Q: A tyrosine on a target helix lies within reach of two binding loops of a nanobody. The target is a bacterial YlbF family regulator, or possibly one domain of it.

Target sequence: MSIREKKEELLNAIKVSKEYMAFEDAKRDLSSYPDQGSFLDEYKQLLLESQLEQLLGGGSNSNLQEKMEVMYEELSKHEVINRYLIAEYQLKNVLTNIYKDLNHIVEYSESDNRFFFS

Starting nanobody: EVQLLESGGGLVQPGGSLRLSCAASGRTDGVFAMGWFRQAPGKGREFVATIDGPLGITYYGDSVKGRFTISRDNSKNTAYLQMNSLRAEDTAVYYCAASNDPLILRRGPTGYAYWGQGTQVTVSS

Modelled complex:
């Protein structure tokens, strides 16, 4: 059985998992509320901008932090947004665990430097 | 159903640093927020920091803002609290807490269903 065939079996198993189906359902439901979808997109954009600003050494912007806190409070009131975020998070955890196992195959231990030094 | 295990506490001089860890085990698919609270002798539990899983949003108590950083590694189900510029008033038992409610990211103990046993942090010269 080739790596290609086993990879396809894994992808198909993911696509029928409860986590994947829940995420697809939540995505579809959110698309029926475009104002809520846009609000979530705006928040995610601000979050990315905040993280990038910190990485570039610009420091914390207190006005941006206050705005994001207010937006998060409002986000948490929308059931459709919350179901989307939960489903996305749970699917990401499934995928992260798979990715972690794949990385473990390549990187056996904390001794990876010994393996790659020769 | 969810067990939380804190580590990293100890004795440190003022101005020093410590890093606390909180590893979650058991049914961790129901863990959405992880946070830290602290309790000094004779006082109630004080909110320190919280982080949600879905977005990575953080909140800090006023007394620690700018000095402490909470982070989380979802692949290890572990939250971290980096404590810098420690002061004597940071001396307390630090408790890890986790929320099983996806709709709640709280700065108070209400909404955190799971609690660790606590780890002692002592800041003394």
């Amino acid at each position: 059985m080739s790596i290609r065939e086993k990879k396809e079996e894994l992808l198909n198993a993911i696509k029928v998992s409860k986590e994947y189906m829940a995420f697809e359902d939540a995505k579809r439901d959110l698309s029926s509320y475009p104002d809520q979808g846009s609000f979530l997109d705006e928040y995610k954009q601000l979050l990315l901008e905040s993280q990038l600003e910190q990485l570039l050494g610009g420091g914390s912007n207190s006005n941006l932090q206050e705005k994001m806190e207010v937006m998060y409070e409002e986000l948490s009131k929308h059931e459709v947004i919350n179901r989307y975020l939960i489903a996305e998070y749970q699917l990401k955890n499934v995928l992260t665990n798979i990715y972690k196992d794949l990385n473990h195959i390549v990187e056996y231990s904390e001794s990876d430097n010994r393996f790659f030094f020769s | 159903e969810v067990q939380l295990l804190e580590s990293g506490g100890g004795l440190v001089q003022p101005g020093g640093s410590l890093r606390l860890s909180c590893a979650a085990s058991g049914r961790t698919d129901g863990v959405f927020a992880m946070g830290w609270f602290r309790q000094a002798p004779g006082k109630g539990r004080e909110f320190v920091a919280t982080i949600d899983g879905p977005l990575g949003i953080t909140y800090y108590g006023d007394s620690v803002k700018g000095r402490f950083t909470i982070s989380r590694d979802n692949s290890k189900n572990t939250a971290y609290l980096q404590m810098n510029s420690l002061r004597a008033e940071d001396t307390a038992v630090y408790y890890c807490a986790a929320s099983n409610d996806p709709l709640i990211l709280r700065r108070g103990p209400t909404g955190y269903a799971y609690w660790g046993q606590g780890t002692q942090v002592t800041v003394s010269s």

How do the two meet?

A: That tyrosine is the target's Tyr72, beside the binder's CDR2 and CDR3. CDR2 also reaches the target's Tyr43, Glu69 and Leu85, while CDR1 meets Ile86, Tyr89 and Gln90. Numbering is sequential along each chain, without an antibody scheme. Every structure and outcome here is computed, not measured.

Q: Call the best design so far the template, and make each change on it. Do tyrosine in place of the binder's Asp29 and methionine in place of Leu105 improve predicted recognition?

A: No, it is essentially unaffected, so the template stays. In CDR3, Met105 rests against the target's Tyr72, which leucine only grazes. In CDR1, Tyr29 gives up a backbone hydrogen bond to the target's Gln90 and finds no steady partner. The effects may cancel, or both may be minor.

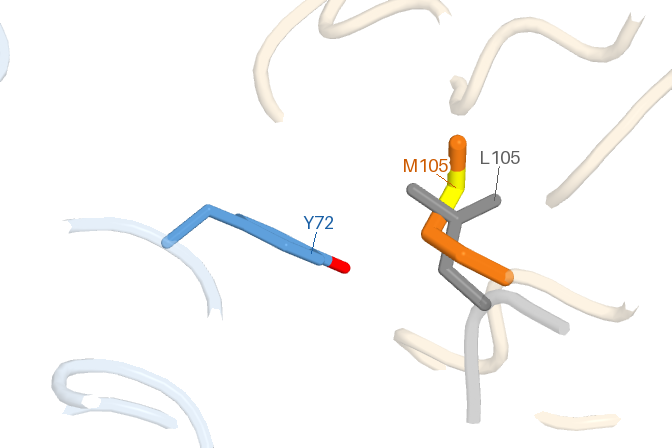
Methionine in place of Leu105 near Tyr72, with the old side chain gray, the new one orange and target residues blue. Here and below, any dashes link polar atoms that lie close in one sampled model; the text counts only contacts that most of the models share.

Q: Is phenylalanine in place of Leu103 likely to strengthen binding?

A: Yes, the prediction improves, and this becomes the template. Leucine at this CDR3 position packs against the target's Asn82. Phenylalanine keeps that contact, adds Ser76 and Leu85, and makes a backbone hydrogen bond to Tyr72. The broad ring probably covers this patch more fully.

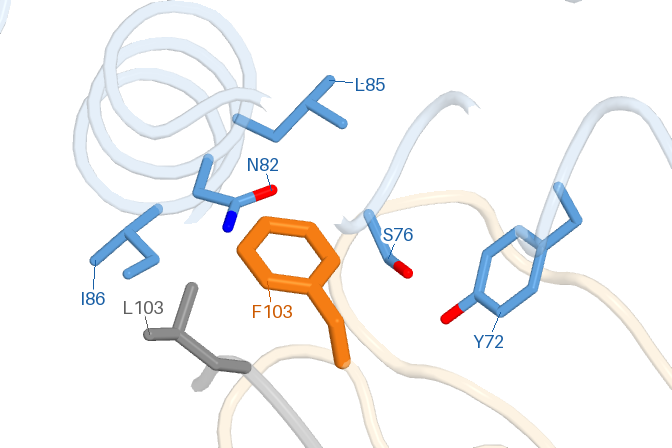
Phenylalanine in place of Leu103, with the target's Tyr72, Ser76, Asn82, Leu85 and Ile86.

Q: Does phenylalanine in place of Pro54 give the target a stronger partner than the template?

A: No, a much weaker one is predicted. Pro54 in CDR2 lies against the target's Leu85 and Tyr89, whereas the variant has no reliable placement. The ring may be too bulky, or the loop may need proline's rigidity.

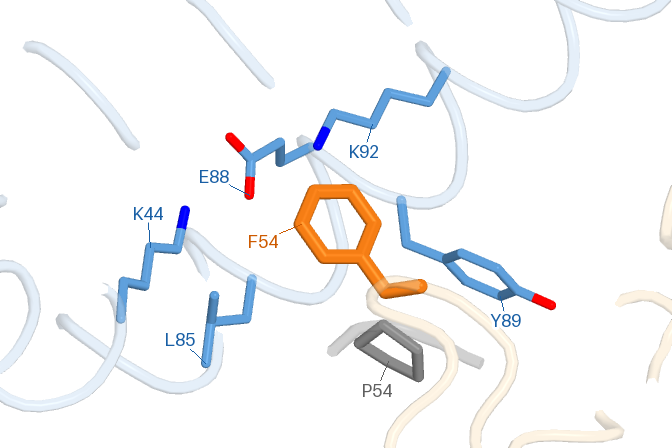
Phenylalanine in place of Pro54, laid onto the earlier design's pose near the target's Leu85, Glu88 and Tyr89.

Q: With tyrosine in place of Phe103, what would you anticipate for binding?

A: A steep predicted decline. Phe103 nestles against the target's Ser76, Asn82 and Leu85, but with tyrosine the complex becomes uncertain. The only addition is a hydroxyl, which may lack room or a hydrogen-bonding partner there.

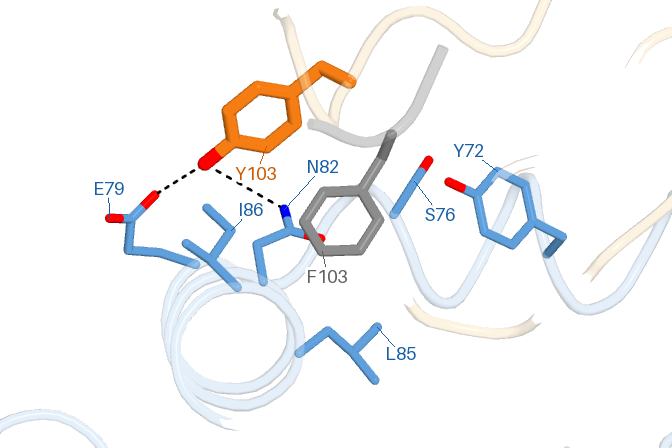
Tyrosine in place of Phe103, with the target's Tyr72, Ser76, Glu79, Asn82 and Leu85.

Q: Verdict on histidine in place of Asp29 with lysine in place of Leu55?

A: Detrimental, as modelled. His29 makes a backbone hydrogen bond to the target's Gln90, which aspartate only brushes in this template. Lys55 in CDR2 keeps Tyr72 and trades Leu85 for hydrogen bonds to Tyr43 and Asn82. The binder's Phe32 and Asn74 gain contacts, while its Ile57 loses Tyr43. Burying a charge may cost more than the new bonds repay, though neither change is isolated.

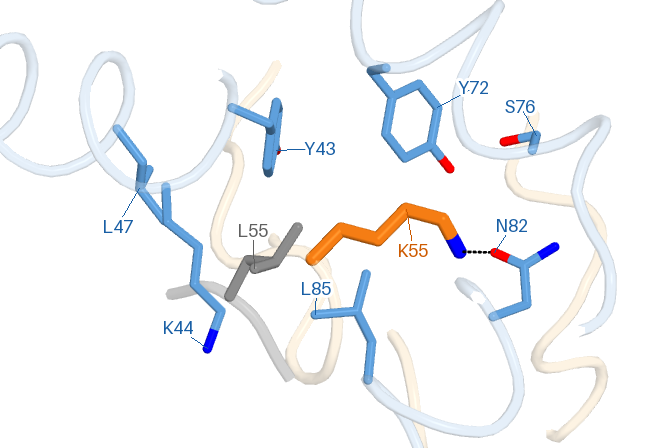
Lysine in place of Leu55, with the target's Tyr43, Tyr72, Asn82 and Leu85.

Q: Do isoleucine in place of Gly53 and methionine in place of Ile57 confer better recognition?

A: Yes, predicted recognition improves, and both CDR2 changes enter the template. Ile53 packs against the target's Tyr89, which glycine hardly reaches. Met57 keeps Tyr43 and Tyr72 and exchanges Leu47 for Met68 and Glu69, perhaps because a flexible, unbranched chain fits between them. The binder's Thr28 and Asp52 gain hydrogen bonds to Tyr89 and Tyr72 respectively, while its Pro54 and Arg72 let go of Tyr89. The credit belongs to the pair.

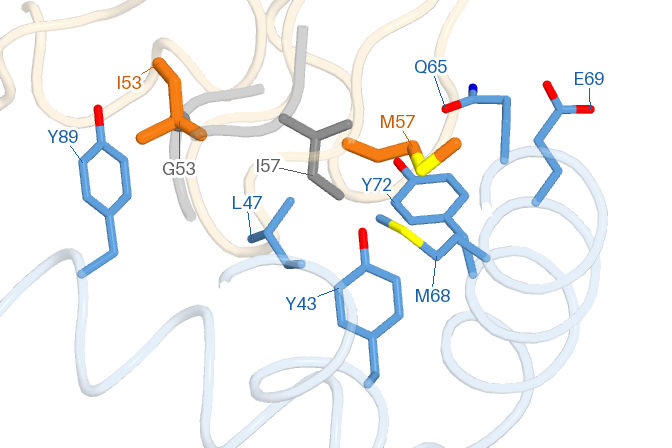
Methionine in place of Ile57 and isoleucine in place of Gly53, with the target's Tyr43, Met68, Glu69, Tyr72 and Tyr89.

Q: Are leucine in place of Phe32 and phenylalanine in place of Met57 likely to strengthen binding?

A: No, they probably weaken it. Leu32 in CDR1 still meets the target's Ile86 and Tyr89, and Phe57 keeps methionine's partners. The binder's Pro54 and Pro102 gain contacts, but backbone hydrogen bonds disappear from its Thr28 and Val31 to Tyr89 and from its Leu55 to Tyr43. The new shapes may seat the loops less well.

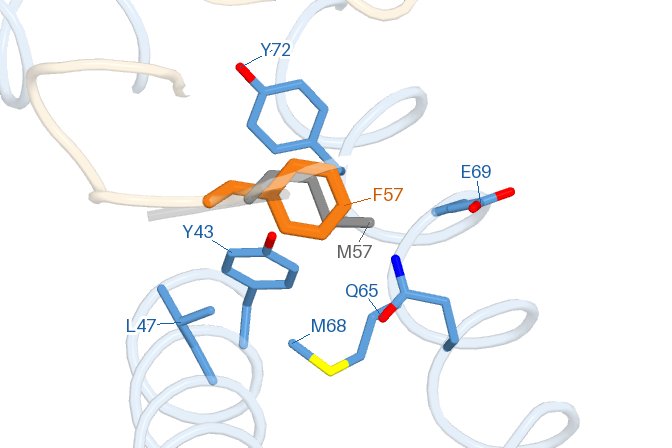
Phenylalanine in place of Met57, with the target's Tyr43, Met68, Glu69 and Tyr72.

Q: Would leucine in place of Phe32 with proline in place of Met57 make a stronger partner?

A: No, a far weaker one is expected. Leu32 keeps its partners, but Pro57 retains only the target's Tyr72. The binder shifts, its Leu55 meets the target's Lys44, and the same backbone bonds vanish. Since the previous design also has Leu32, the further drop points to proline, probably too short and restrictive here.

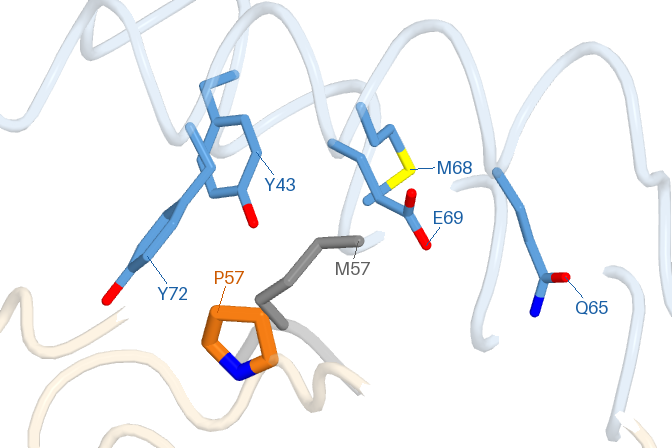
Proline in place of Met57, with the target's Tyr43, Met68, Glu69 and Tyr72.

Q: What would you anticipate from isoleucine in place of Val31 and tyrosine in place of Ile104?

A: A large decline in predicted binding. Val31 in CDR1 bonds through its backbone to the target's Tyr89, and Ile104 in CDR3 skims Tyr72. With both enlarged, no dependable arrangement emerges. Crowding is possible, but could come from either.

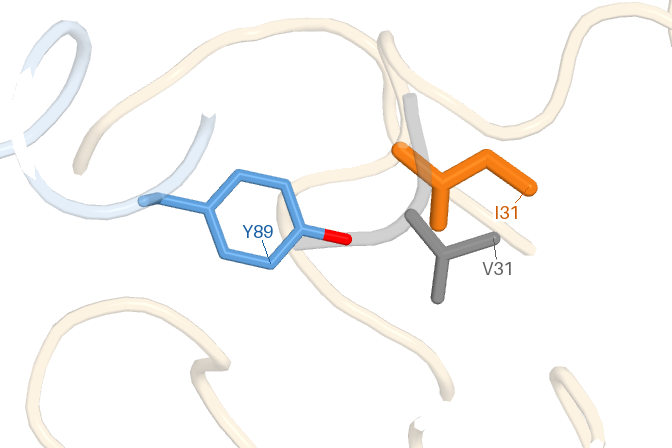
Isoleucine in place of Val31, beside the target's Tyr89.

Q: Verdict on leucine in place of Ile104?

A: Detrimental in the prediction. Both isomers make only glancing contact with the target's Tyr72, so local contacts do not explain it. The binder's Thr28 loses its backbone bond to Tyr89, which may reflect a subtle change in seating.

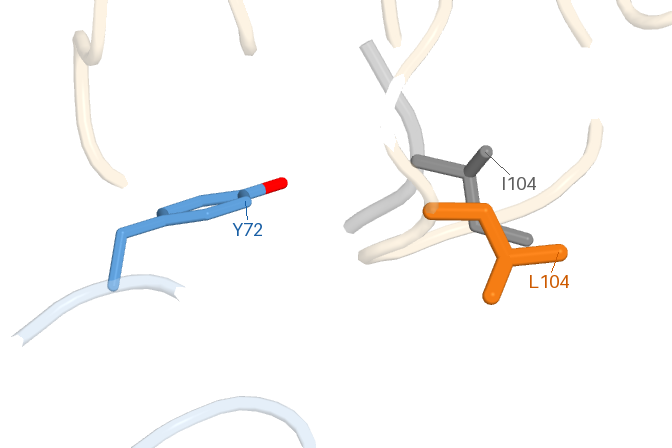
Leucine in place of Ile104, beside the target's Tyr72.

Q: Do serine in place of Gly56 and tryptophan in place of Arg107 improve recognition?

A: No, predicted recognition worsens sharply, and the binder's position becomes doubtful. In the template, Gly56 in CDR2 lightly touches the target's Tyr43 and Leu47, and Arg107 in CDR3 just reaches Glu69. The turn may need glycine's flexibility, or the acidic neighbor may favor arginine.

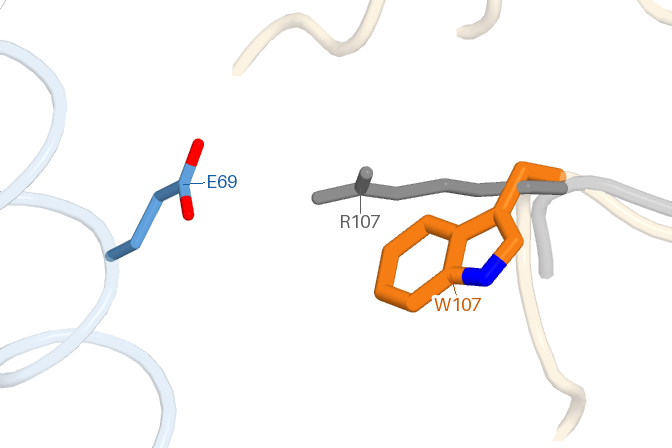
Tryptophan in place of Arg107, laid onto the earlier design's pose near the target's Glu69.

Q: Are serine in place of Phe32 and arginine in place of Gly56 likely to strengthen binding?

A: No, they probably weaken it greatly, with no convincing complex predicted. Serine removes the ring that covers the target's Ile86 and Tyr89, while arginine puts a long, charged chain where glycine sits by Tyr43 and Leu47. Either could be responsible.

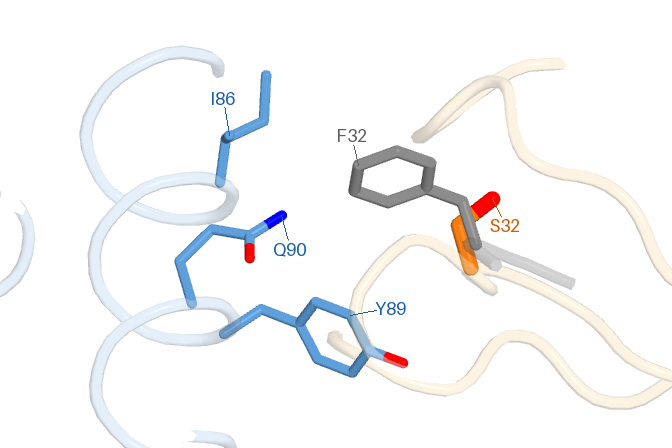
Serine in place of Phe32, with the target's Ile86, Tyr89 and Gln90.

Q: Does valine in place of Ile53 offer the target a stronger partner?

A: No, a much weaker one, by prediction. Ile53 leans on the target's Tyr89, but the valine design finds no trustworthy position. Lost reach alone cannot explain this, since earlier templates dock with glycine here.

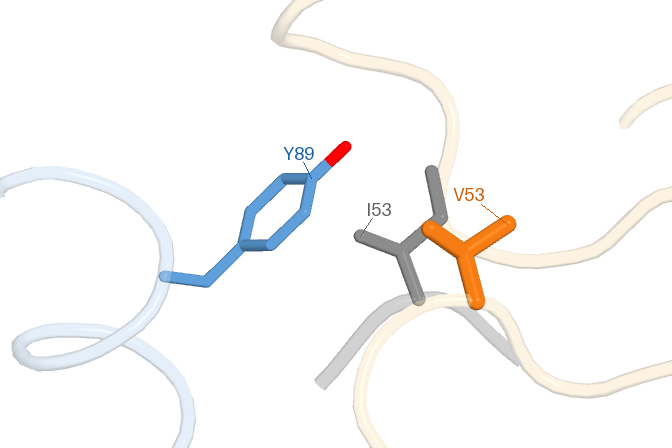
Valine in place of Ile53, beside the target's Tyr89.

Q: What would you anticipate from serine in place of Leu55 and lysine in place of Tyr59?

A: A large predicted improvement, and both CDR2 changes join the template. Ser55 keeps the backbone bond to the target's Tyr43 and the contact with Tyr72, but sheds leucine's packing against Tyr43, Leu75 and Leu85. Lys59 only grazes the target's Glu69, where tyrosine packs, so no salt bridge accounts for the gain. The binder's Pro54 settles onto Leu85 and Ile86 and its Thr58 bonds to Gln65, while its Thr28 and Asp52 lose their bonds. A smaller residue at 55 may let the loop reseat, though lysine may contribute too.

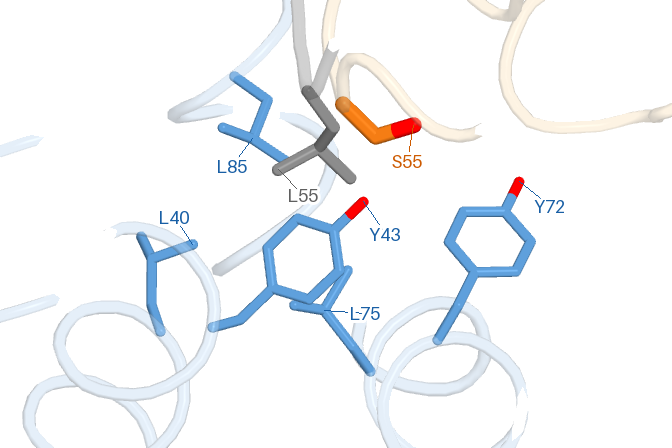
Serine in place of Leu55, with the target's Tyr43, Tyr72, Leu75 and Leu85.

Q: Verdict on valine in place of Ile53 with glycine in place of Pro102?

A: Strongly detrimental, as computed. Val53 still meets the target's Tyr89, but Gly102 in CDR3 loses proline's hold on Ile86 and may loosen the loop. Valine also fares badly alone, so glycine cannot take all the blame.

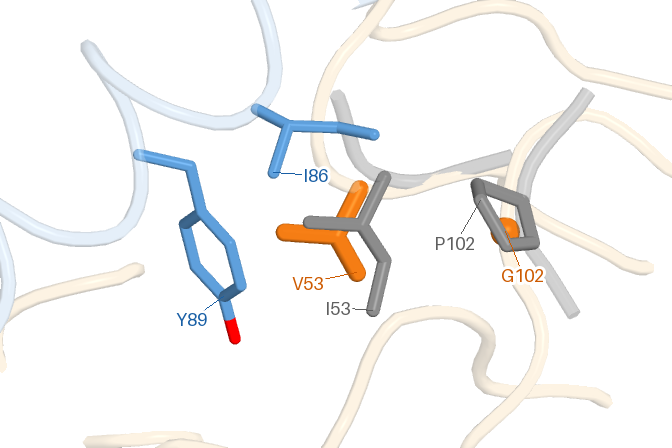
Valine in place of Ile53 and glycine in place of Pro102, with the target's Ile86 and Tyr89.

Q: Do phenylalanine in place of Pro102 and leucine in place of Phe103 confer better recognition?

A: No, predicted recognition is far worse. Phe102 still touches the target's Ile86. Leu103 keeps Asn82 and the backbone bond to Tyr72 but loses Leu85 and Ile86, and the binder's Pro54 moves from Ile86 to Tyr89. A ring next door apparently cannot replace the one at 103.

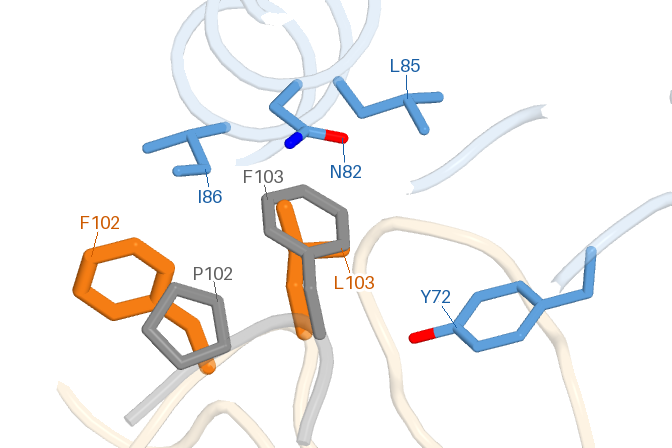
Leucine in place of Phe103 and phenylalanine in place of Pro102, with the target's Tyr72, Asn82, Leu85 and Ile86.

Q: Are leucine in place of Phe32 and leucine in place of Ser55 likely to strengthen binding?

A: No, they probably weaken it greatly. Leu32 loses the target's Gln90, and the binder's Val31 loses its bond to Tyr89, as in every Leu32 design. Leu55 packs against Tyr43, Lys44, Tyr72 and Leu85 but lacks serine's backbone bond. The binder's Asp52 regains Tyr72, while its Pro54 leaves Leu85 and Ile86 for Tyr89. This fits the reseating idea without separating the two changes.

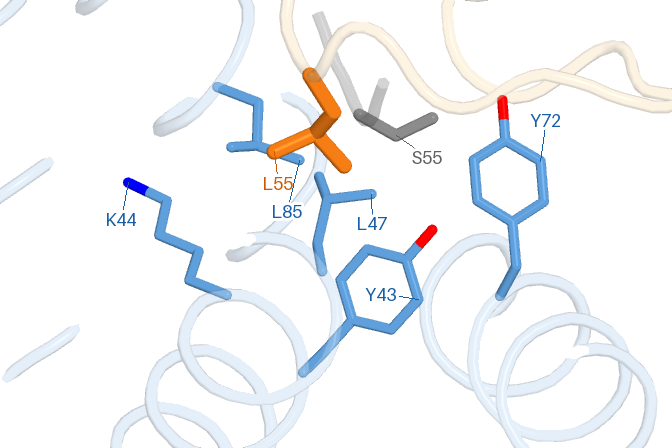
Leucine in place of Ser55, with the target's Tyr43, Lys44, Tyr72 and Leu85.

Q: Which design comes out best overall?

A: The one carrying Ile53, Ser55, Met57, Lys59 and Phe103. It is predicted to bind far better than the start, with a confidently modelled interface.

Final sequence: EVQLLESGGGLVQPGGSLRLSCAASGRTDGVFAMGWFRQAPGKGREFVATIDIPSGMTKYGDSVKGRFTISRDNSKNTAYLQMNSLRAEDTAVYYCAASNDPFILRRGPTGYAYWGQGTQVTVSS

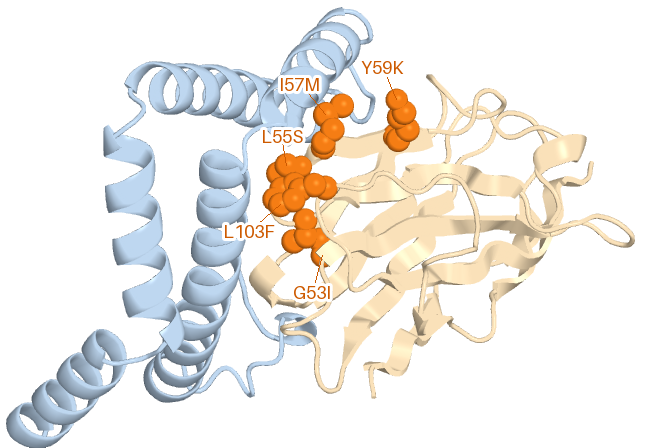
The whole final complex, with the target pale blue, the binder pale orange and side chains that differ from the start as orange spheres.

Q: What does this target want from a binder?

A: The predictions favor closely fitted nonpolar side chains against its helices, supported by backbone hydrogen bonds to its Tyr43, Gln65, Tyr72, Tyr89 and Gln90. Around the target's Asn82, Leu85, Ile86 and Tyr89, they favor phenylalanine at binder positions 32 and 103, isoleucine at 53 and proline at 54 and 102. Toward its Tyr43, Met68, Glu69 and Tyr72, they favor flexible methionine at 57 and small serine at 55, the latter accompanied by lysine at 59.

On their own, tyrosine at 103, phenylalanine at 54, valine at 53 and leucine at 104 are all disfavored, and proline suits 57 poorly. Replacing Phe32, Gly56 or Pro102 also looks risky, though that evidence comes from paired changes. Extra packing at a single position is not enough, and the predictions seem to reward side chains that let the whole loop sit well.